Designing a minibinder against the copper chaperone PCu(A)C

The target is the copper chaperone PCu(A)C from Alphaproteobacteria: MRFPTSIVLVLTLTGAAAAHEVTAGDLVIGHPWSRATPATAKTGVGYLTVTNNGSEPDRLIGGSADVSAGFRLHTSKIVDGVARMRPLEGGLPIAPGETISLKPGATHVMLTGMKKPILEAEPFAGTLVFEKAGSVPVEFTVEGFGGRPAEASDSHLEKRQ

The starting design is a 65-residue minibinder: QDYESLLEFLNSAPSDEDLADVALIFAASVYGENGDFDPDDYEFDLEEARESMEEYAEERLREQQ

Backbone model:
């Protein structure tokens, strides 16, 4: 046995997920967030961005959240005042150099089988699963119904000190 | 509580995109009794959803009296 590894854990890293972005290999995952839900909610939503800085394609194929039993990718389309929600089968491809956005009224995460309500200002843990990059731990911040993470969604965090 | 926040949201003239996602959250609470709601094939009229959410929230607030 060589050495058990003085595991010098400089795991100072921890704060990264709470900051702005999570990096996983060639992927940069932008600020995952969700909306608060009423106490009896059976579904929740999630949003995020992913940029592929690599030279090979990847694909967002799923994930998980501690607050739910299910995690699905869905798309919505609004035509003539009618919203239609459908599962996004096969995942969401991310070409080299591409940024995909999961956002209100478009592609989003649907959390199903909620185990507890999502409460404003109480982040929850989850994962995103990519075909190449694998499973990536993330944290979803939570906003009210208006969906305005003022400090998170538009990078208006001037006073980041 | 949540119902006051819902009314505040609805009165803020939300975009159709935000309204649709919030309505999805509430559809499971309003219509999703053990199988009335299918998240894999669901559609709704946004004006009807807004009206339903307003009525739902107002009713719940009155019950808190």
């Amino acid at each position: 046995m060589r050495f058990p590894t003085s595991i010098v854990l400089v795991l100072t890293l921890t704060g990264a997920a709470a900051a702005h972005e999570v990096t996983a290999g060639d992927l940069v995952i932008g600020h995952p967030w969700s909306r608060a839900t009423p106490a009896t909610a059976k579904t929740g939503v999630g949003y995020l961005t992913v940029t592929n800085n690599g030279s090979e394609p990847d694909r967002l194929i799923g994930g998980s959240a501690d607050v739910s039993a299910g995690f699905r990718l869905h798309t919505s389309k609004i035509v003539d005042g009618v919203a239609r929600m459908r599962p996004l089968e096969g995942g969401l491809p991310i070409a080299p150099g591409e940024t995909i956005s999961l956002k209100p009224g478009a592609t989003h995460v649907m959390l199903t089988g909620m185990k507890k309500p999502i409460l404003e200002a109480e982040p929850f843990a989850g994962t995103l699963v990519f075909e190449k990059a694998g499973s990536v731990p993330v944290e979803f911040t939570v906003e009210g119904f208006g969906g305005r993470p003022a400090e998170a969604s538009d990078s208006h965090l001037e006073k980041r000190q | 509580q949540d119902y006051e926040s819902l009314l505040e949201f609805l009165n803020s003239a939300p975009s159709d995109e935000d309204l649709a996602d919030v309505a999805l959250i509430f559809a499971a609470s309003v219509y999703g009794e053990n199988g009335d709601f299918d998240p894999d094939d669901y559609e709704f009229d946004l004006e009807e959803a807004r009206e339903s959410m307003e009525e739902y929230a107002e009713e719940r607030l009155r019950e808190q009296q």

Every structure and binding outcome here comes from computer prediction, and none has been measured.

We begin with S29A. S29, in the binder's second helix, only grazes target P38, T40 and A41. Predicted affinity increases, and this becomes the working design. The alanine makes no steady contact, although binder F37 now reaches target T43 and binder P39 leaves target M110. The contacts don't explain the gain, but alanine's greater preference for helices may contribute.

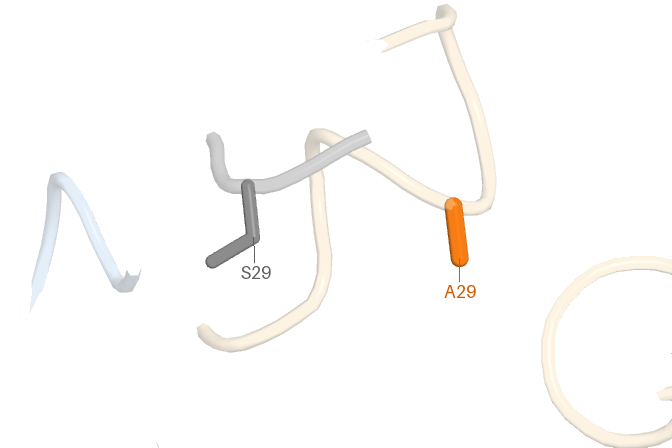
S29A, with no target residue near enough to draw; in the close-ups, old side chains are gray, new ones orange and target residues blue. The close-ups each come from a single predicted structure, whose polar contacts are dashed; a bond that most other predictions lack is treated as absent in the text.

Further along that helix comes E33P, at a glutamate with no lasting target contact. Predicted affinity is about unchanged, so we keep E33. The proline makes no contact either. Proline usually disrupts helices, and may be tolerated here because the helix is nearly at its end.

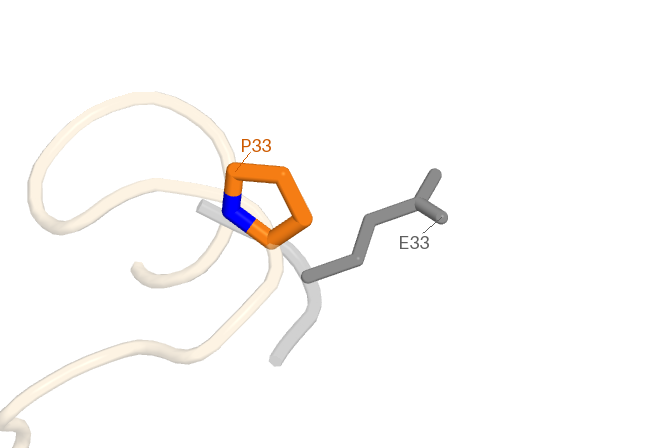
E33P, with no target residue close enough to show.

Next is I25T/D40E/E43S/Y56F. I25 lies against target R35, T37 and V45, and loop residue D40 against target P87. E43, in the binder's strand, touches target V82 and forms a salt bridge with R84, while Y56 brushes target T40. This variant is predicted to bind more weakly and is set aside. T25 retains only T37, E40 skims the surface, S43 touches R84 without the salt bridge, and F56 has no steady contact. Binder D18 also loses its salt bridge to target R35. Reduced nonpolar contact and lost charge pairs could both be responsible.

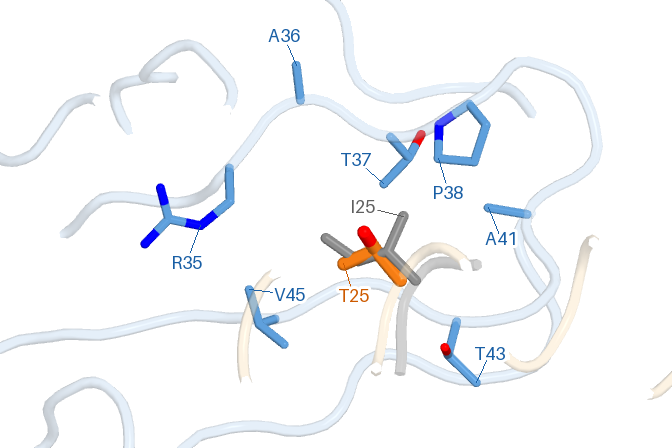
I25T among target R35, T37, P38 and V45.

Now consider S5Y/S12R/D21F/D40E. In the first helix, S5 touches target F145 and S12 has no steady partner. D21, in the second, hydrogen-bonds to target Y47 and touches P104, and D40 rests on target P87. The result is a large predicted loss. The binder shifts on the target, Y5 and R12 make no steady contact, and E40 makes only glancing ones. F21 lies against target R35 and V45 instead of Y47. A phenyl ring cannot supply the aspartate's hydrogen bond, which is one plausible cause.

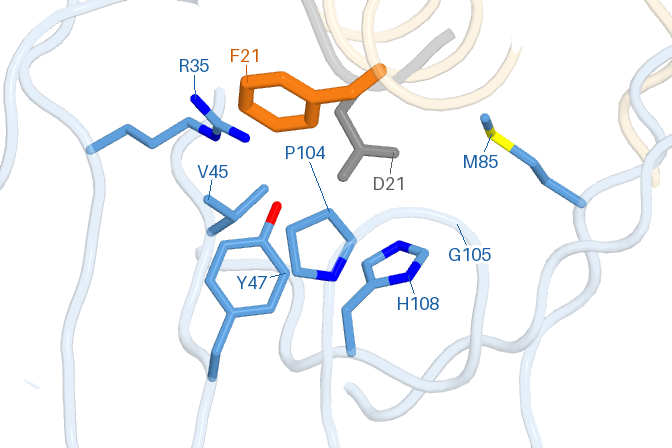
D21F near target R35, V45, Y47 and P104.

In L6W/D21W/D40N/E43W, the residues replaced are L6, against target F145; D21, bonded to target Y47; D40, on target P87; and E43, paired with target R84. Predicted affinity falls sharply. W6 reaches target P38 as well as F145, but W21 touches only V45, N40 hardly engages, and W43 meets V82 and R84 without a salt bridge. Added aromatic surface apparently does not make up for the missing polar interactions, though we cannot divide the blame.

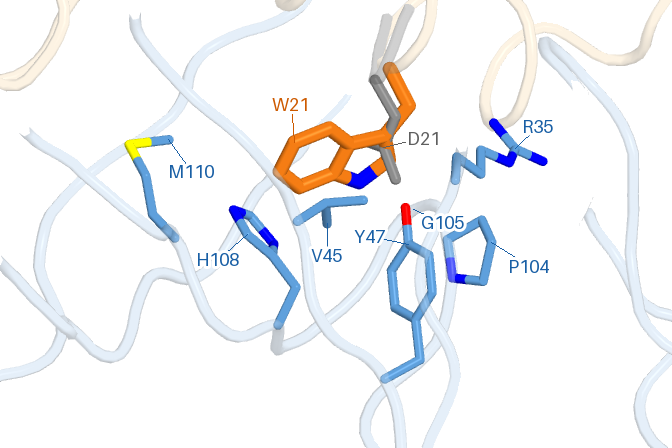
D21W near target V45, Y47 and P104.

D18E adds a single methylene to the second-helix aspartate that forms a salt bridge with target R35. The substitution is computed to be unfavorable. E18 pairs with target R148 instead, and binder D21 takes up R35. Meanwhile, binder L24, F26 and L46 lose contacts with target T43, P38 and A83, respectively. Since the charge is the same, the likely lesson concerns reach: the shorter acid suits this position.

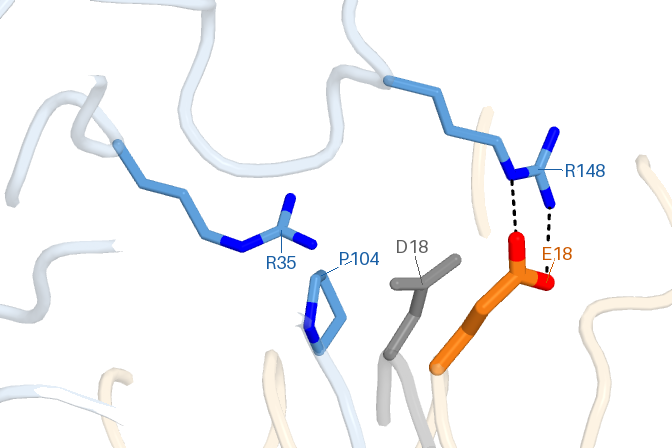
D18E with target R35, P104 and R148.

With A28S we change a second-helix alanine that has no steady target contact in the working design. Predicted affinity holds level, and the alanine stays. The serine does hydrogen-bond to the backbone of target K42 and T43, but binder L24 and F37 lose their interactions with T43, and binder Y42 its side-chain contact with target M85. These changes may simply cancel.

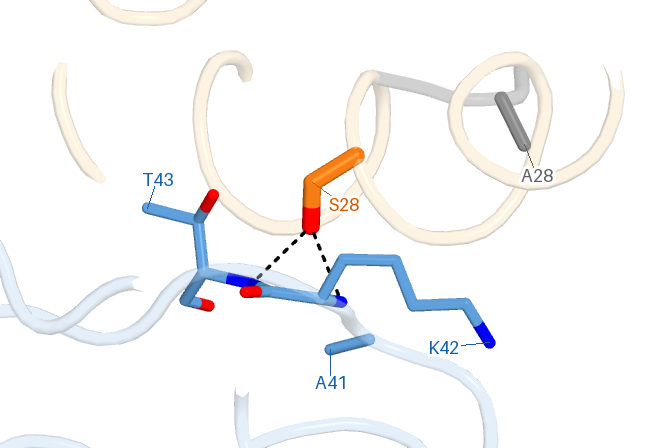
A28S beside target A41, K42 and T43.

The same serine appears in A28S/D36H/D41N/Y42V. Neither A28 nor loop residue D36 has a steady partner. D41 forms a salt bridge with target R86, and Y42, in the strand, touches target M85 and pairs with its backbone. Here we see a predicted gain, and all four substitutions enter the working design. S28 again bonds to the target backbone, H36 stays clear, and N41 hydrogen-bonds to R86. V42 keeps the M85 interactions and adds a backbone hydrogen bond to R86. Valine favors strands, so it may steady this pairing. Because A28S alone was neutral, the gain probably needs at least one of the other substitutions.

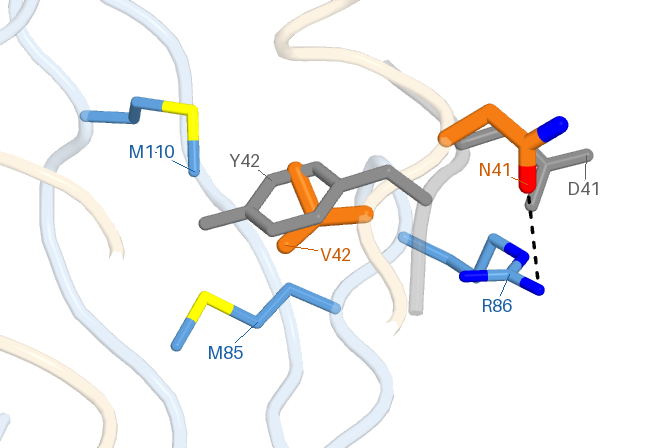
Y42V and D41N with target M85, R86 and M110.

We turn to D21V/D40I/V42E/E43Q. D21 bonds to target Y47, and D40 now has a salt bridge to target R72 and a hydrogen bond to H74, besides touching P87. V42 lies along target M85, and E43 pairs with target R84. Predicted affinity decreases greatly. V21 touches only target V45, and I40 meets H74 and P87 without polar bonds. E42 keeps its backbone bonds but loses side-chain contact with M85, while Q43 trades the salt bridge for a hydrogen bond. Removing so many well-placed acids is a likely cause. Every variant that replaced D21 also replaced D40, so their effects remain entangled.

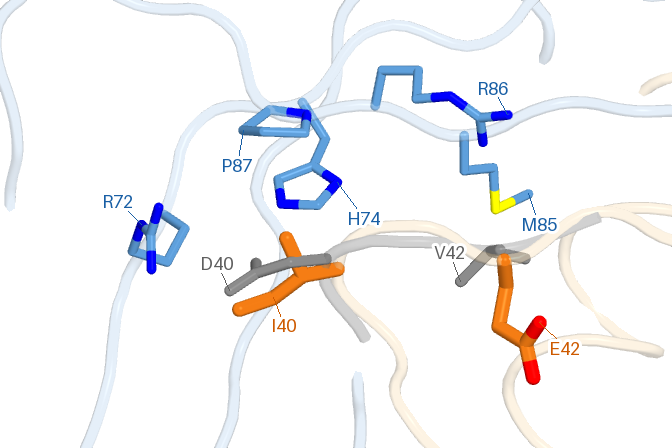
D40I and V42E near target R72, H74, M85, R86 and P87.

Near the binder's N-terminus, D2I replaces an aspartate that just brushes target F145. There is no appreciable predicted change, and D2 is retained. The isoleucine settles against target T37, P38 and F145. Perhaps a chain end is too mobile to profit from those contacts.

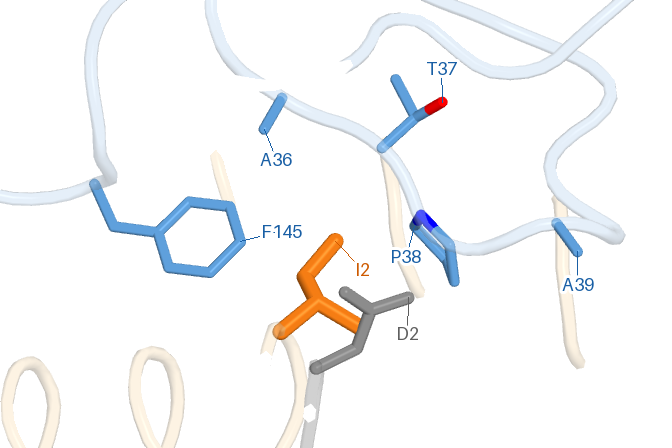
D2I beside target T37, P38 and F145.

L6M alters the first-helix leucine resting on target F145. The variant is predicted to bind about as tightly, and we keep the leucine. Methionine touches the same ring, suggesting that either nonpolar side chain serves.

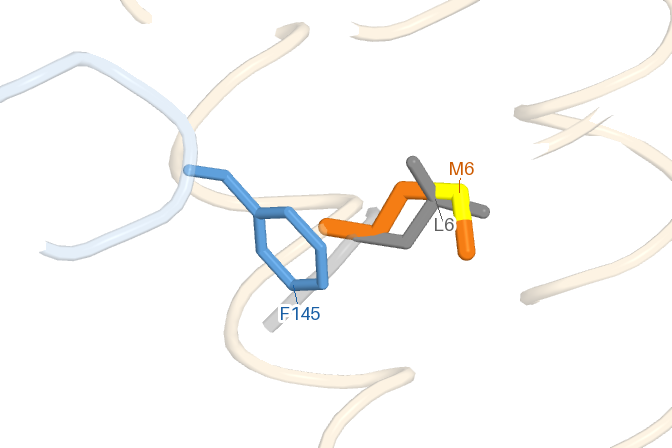
L6M next to target F145.

Then comes L6F/D18K/S28Q/A29W. L6 touches target F145, D18 pairs with target R35, and S28 bonds to the backbone of target K42 and T43. A29 now sits against target T40 and A41, with a backbone hydrogen bond to T40. Predicted affinity falls, and the working design stands. F6 still meets F145, but K18 has no steady contact, and Q28 and W29 only skim the target loop. Lysine puts a positive charge where an acid faced arginine, and the larger residues at 28 and 29 may prevent a close approach.

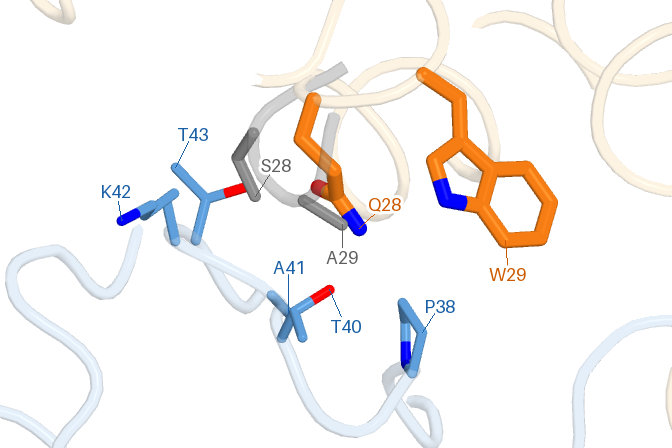
S28Q and A29W by target P38, T40, A41, K42 and T43.

In E17H/L24Y/V42D/F44W, E17 starts against target I78, P104 and G105, and L24 against target T43, M85 and M110. In the strand, V42 touches target M85, and F44 pairs with the backbone of target A83. The combination is computed to be strongly unfavorable. H17 and W44 preserve their predecessors' contacts, but Y24 loses T43 and D42 keeps only backbone bonds. Binder P39 also loses its backbone hydrogen bond to target H74. The target's methionines may prefer aliphatic neighbors to a bulky phenol or an acid, an idea consistent with the earlier variant containing V42E.

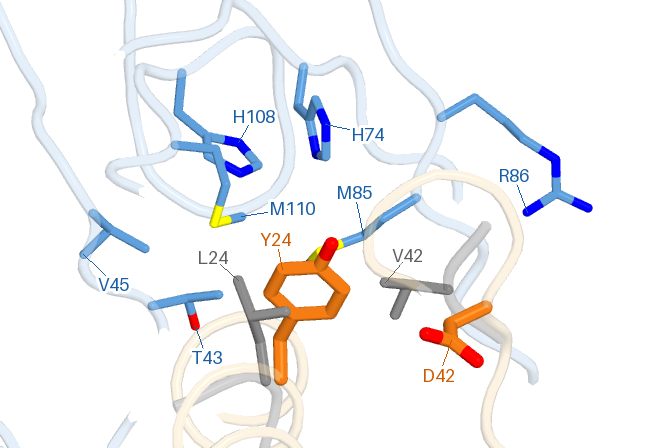
L24Y and V42D around target T43, M85, R86 and M110.

Now take D18E/I25K/E33L/F37L. D18 pairs with target R35, and I25 lies against target R35, T37 and P38. E33 and F37 lightly touch target K42 and T43, respectively. A steep predicted loss follows. E18, L33 and L37 have no steady contacts, and K25 brings its positive charge close to R35. D18E was already unfavorable alone, and repulsion at a formerly nonpolar contact probably adds to the cost.

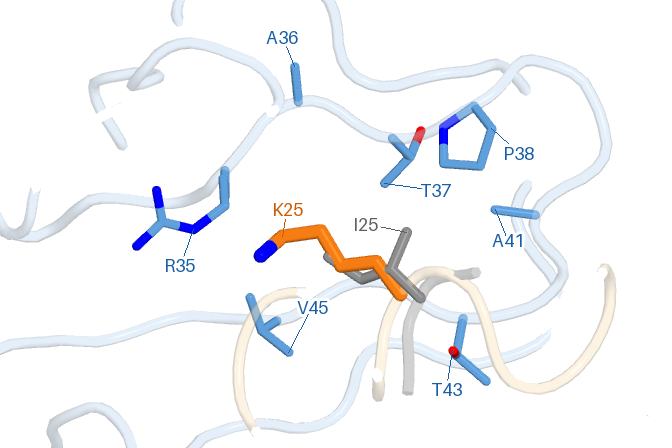
I25K among target R35, T37, P38 and V45.

Y3W/G32Q changes a first-helix tyrosine with no steady contact and a second-helix glycine that grazes target K42. The variant is predicted to bind more tightly and becomes the working design. W3 reaches target P38, which binder A29 now touches too, and Q32 lies against K42. Aromatic rings fit well against proline, and glutamine both favors helices and adds a side chain where glycine had none. Either substitution, or both, could account for the gain.

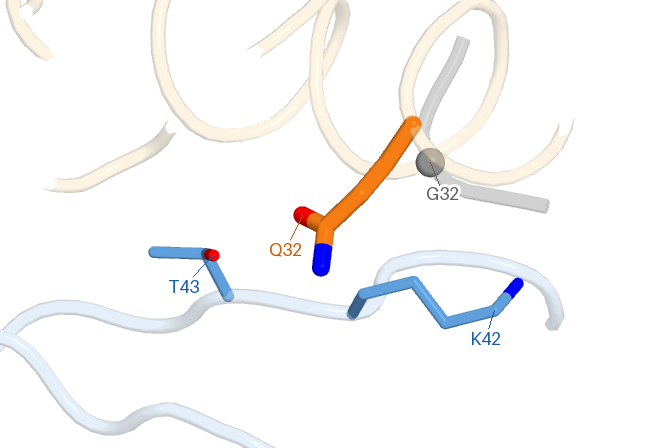
G32Q with target K42 and T43.

E8R reverses the charge of a first-helix residue with no steady target contact. Predicted affinity stays about the same, and E8 remains. The arginine finds no partner either, which probably explains why its charge matters little.

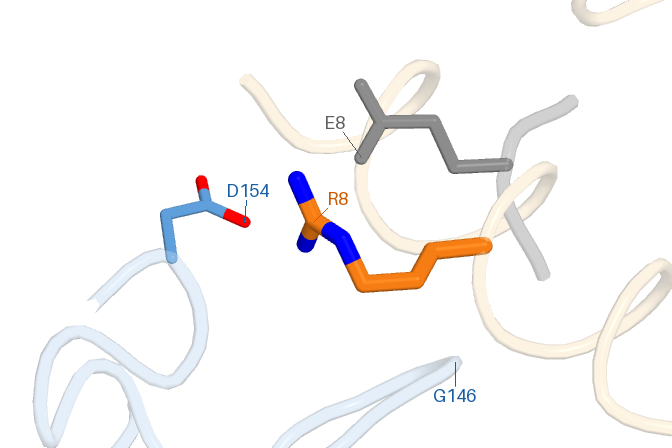
E8R with target G146 and D154.

The best design overall carries Y3W/A28S/S29A/G32Q/D36H/D41N/Y42V. Its interface is modelled with confidence, and its predicted affinity is far above that of the starting design.

Its sequence is: QDWESLLEFLNSAPSDEDLADVALIFASAVYQENGHFDPDNVEFDLEEARESMEEYAEERLREQQ

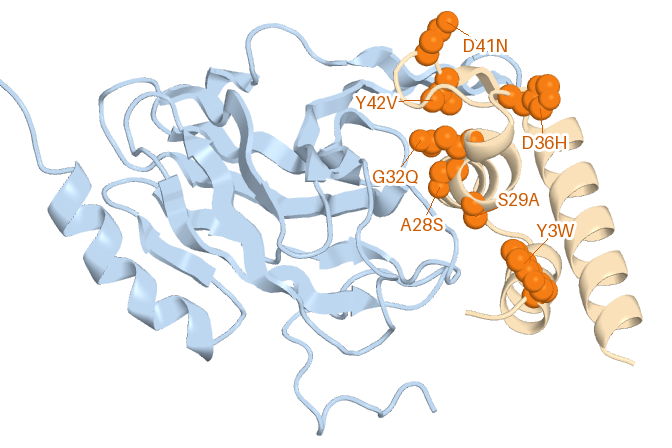
The final complex, with the target pale blue, the binder pale orange and side chains that differ from the start shown as orange spheres.

So what does this target want? Along the binder's second helix, the predictions favor a short acid at 18 for target R35, an aspartate at 21 for target Y47, and aliphatic residues at 24 and 25 against target M85, M110, T37 and V45. They favor small residues at 28 and 29 beside the target's loop from P38 to K42, with glutamine at 32 reaching K42. In the first helix, W3 and F9 cover target P38 and F145.

The predictions also favor keeping D40 by target H74, and a binder segment from 42 to 46 that pairs with the backbone of target M85, A83 and G81, with valine at 42 and glutamate at 43 facing target R84. They weigh against lengthening D18, putting positive charge near R35, removing the acids at 21, 40 and 43, adding bulk at 24, 28 or 29, and placing an acid at 42. Apart from D18E, those warnings come from combined substitutions, so they are less certain for any one position.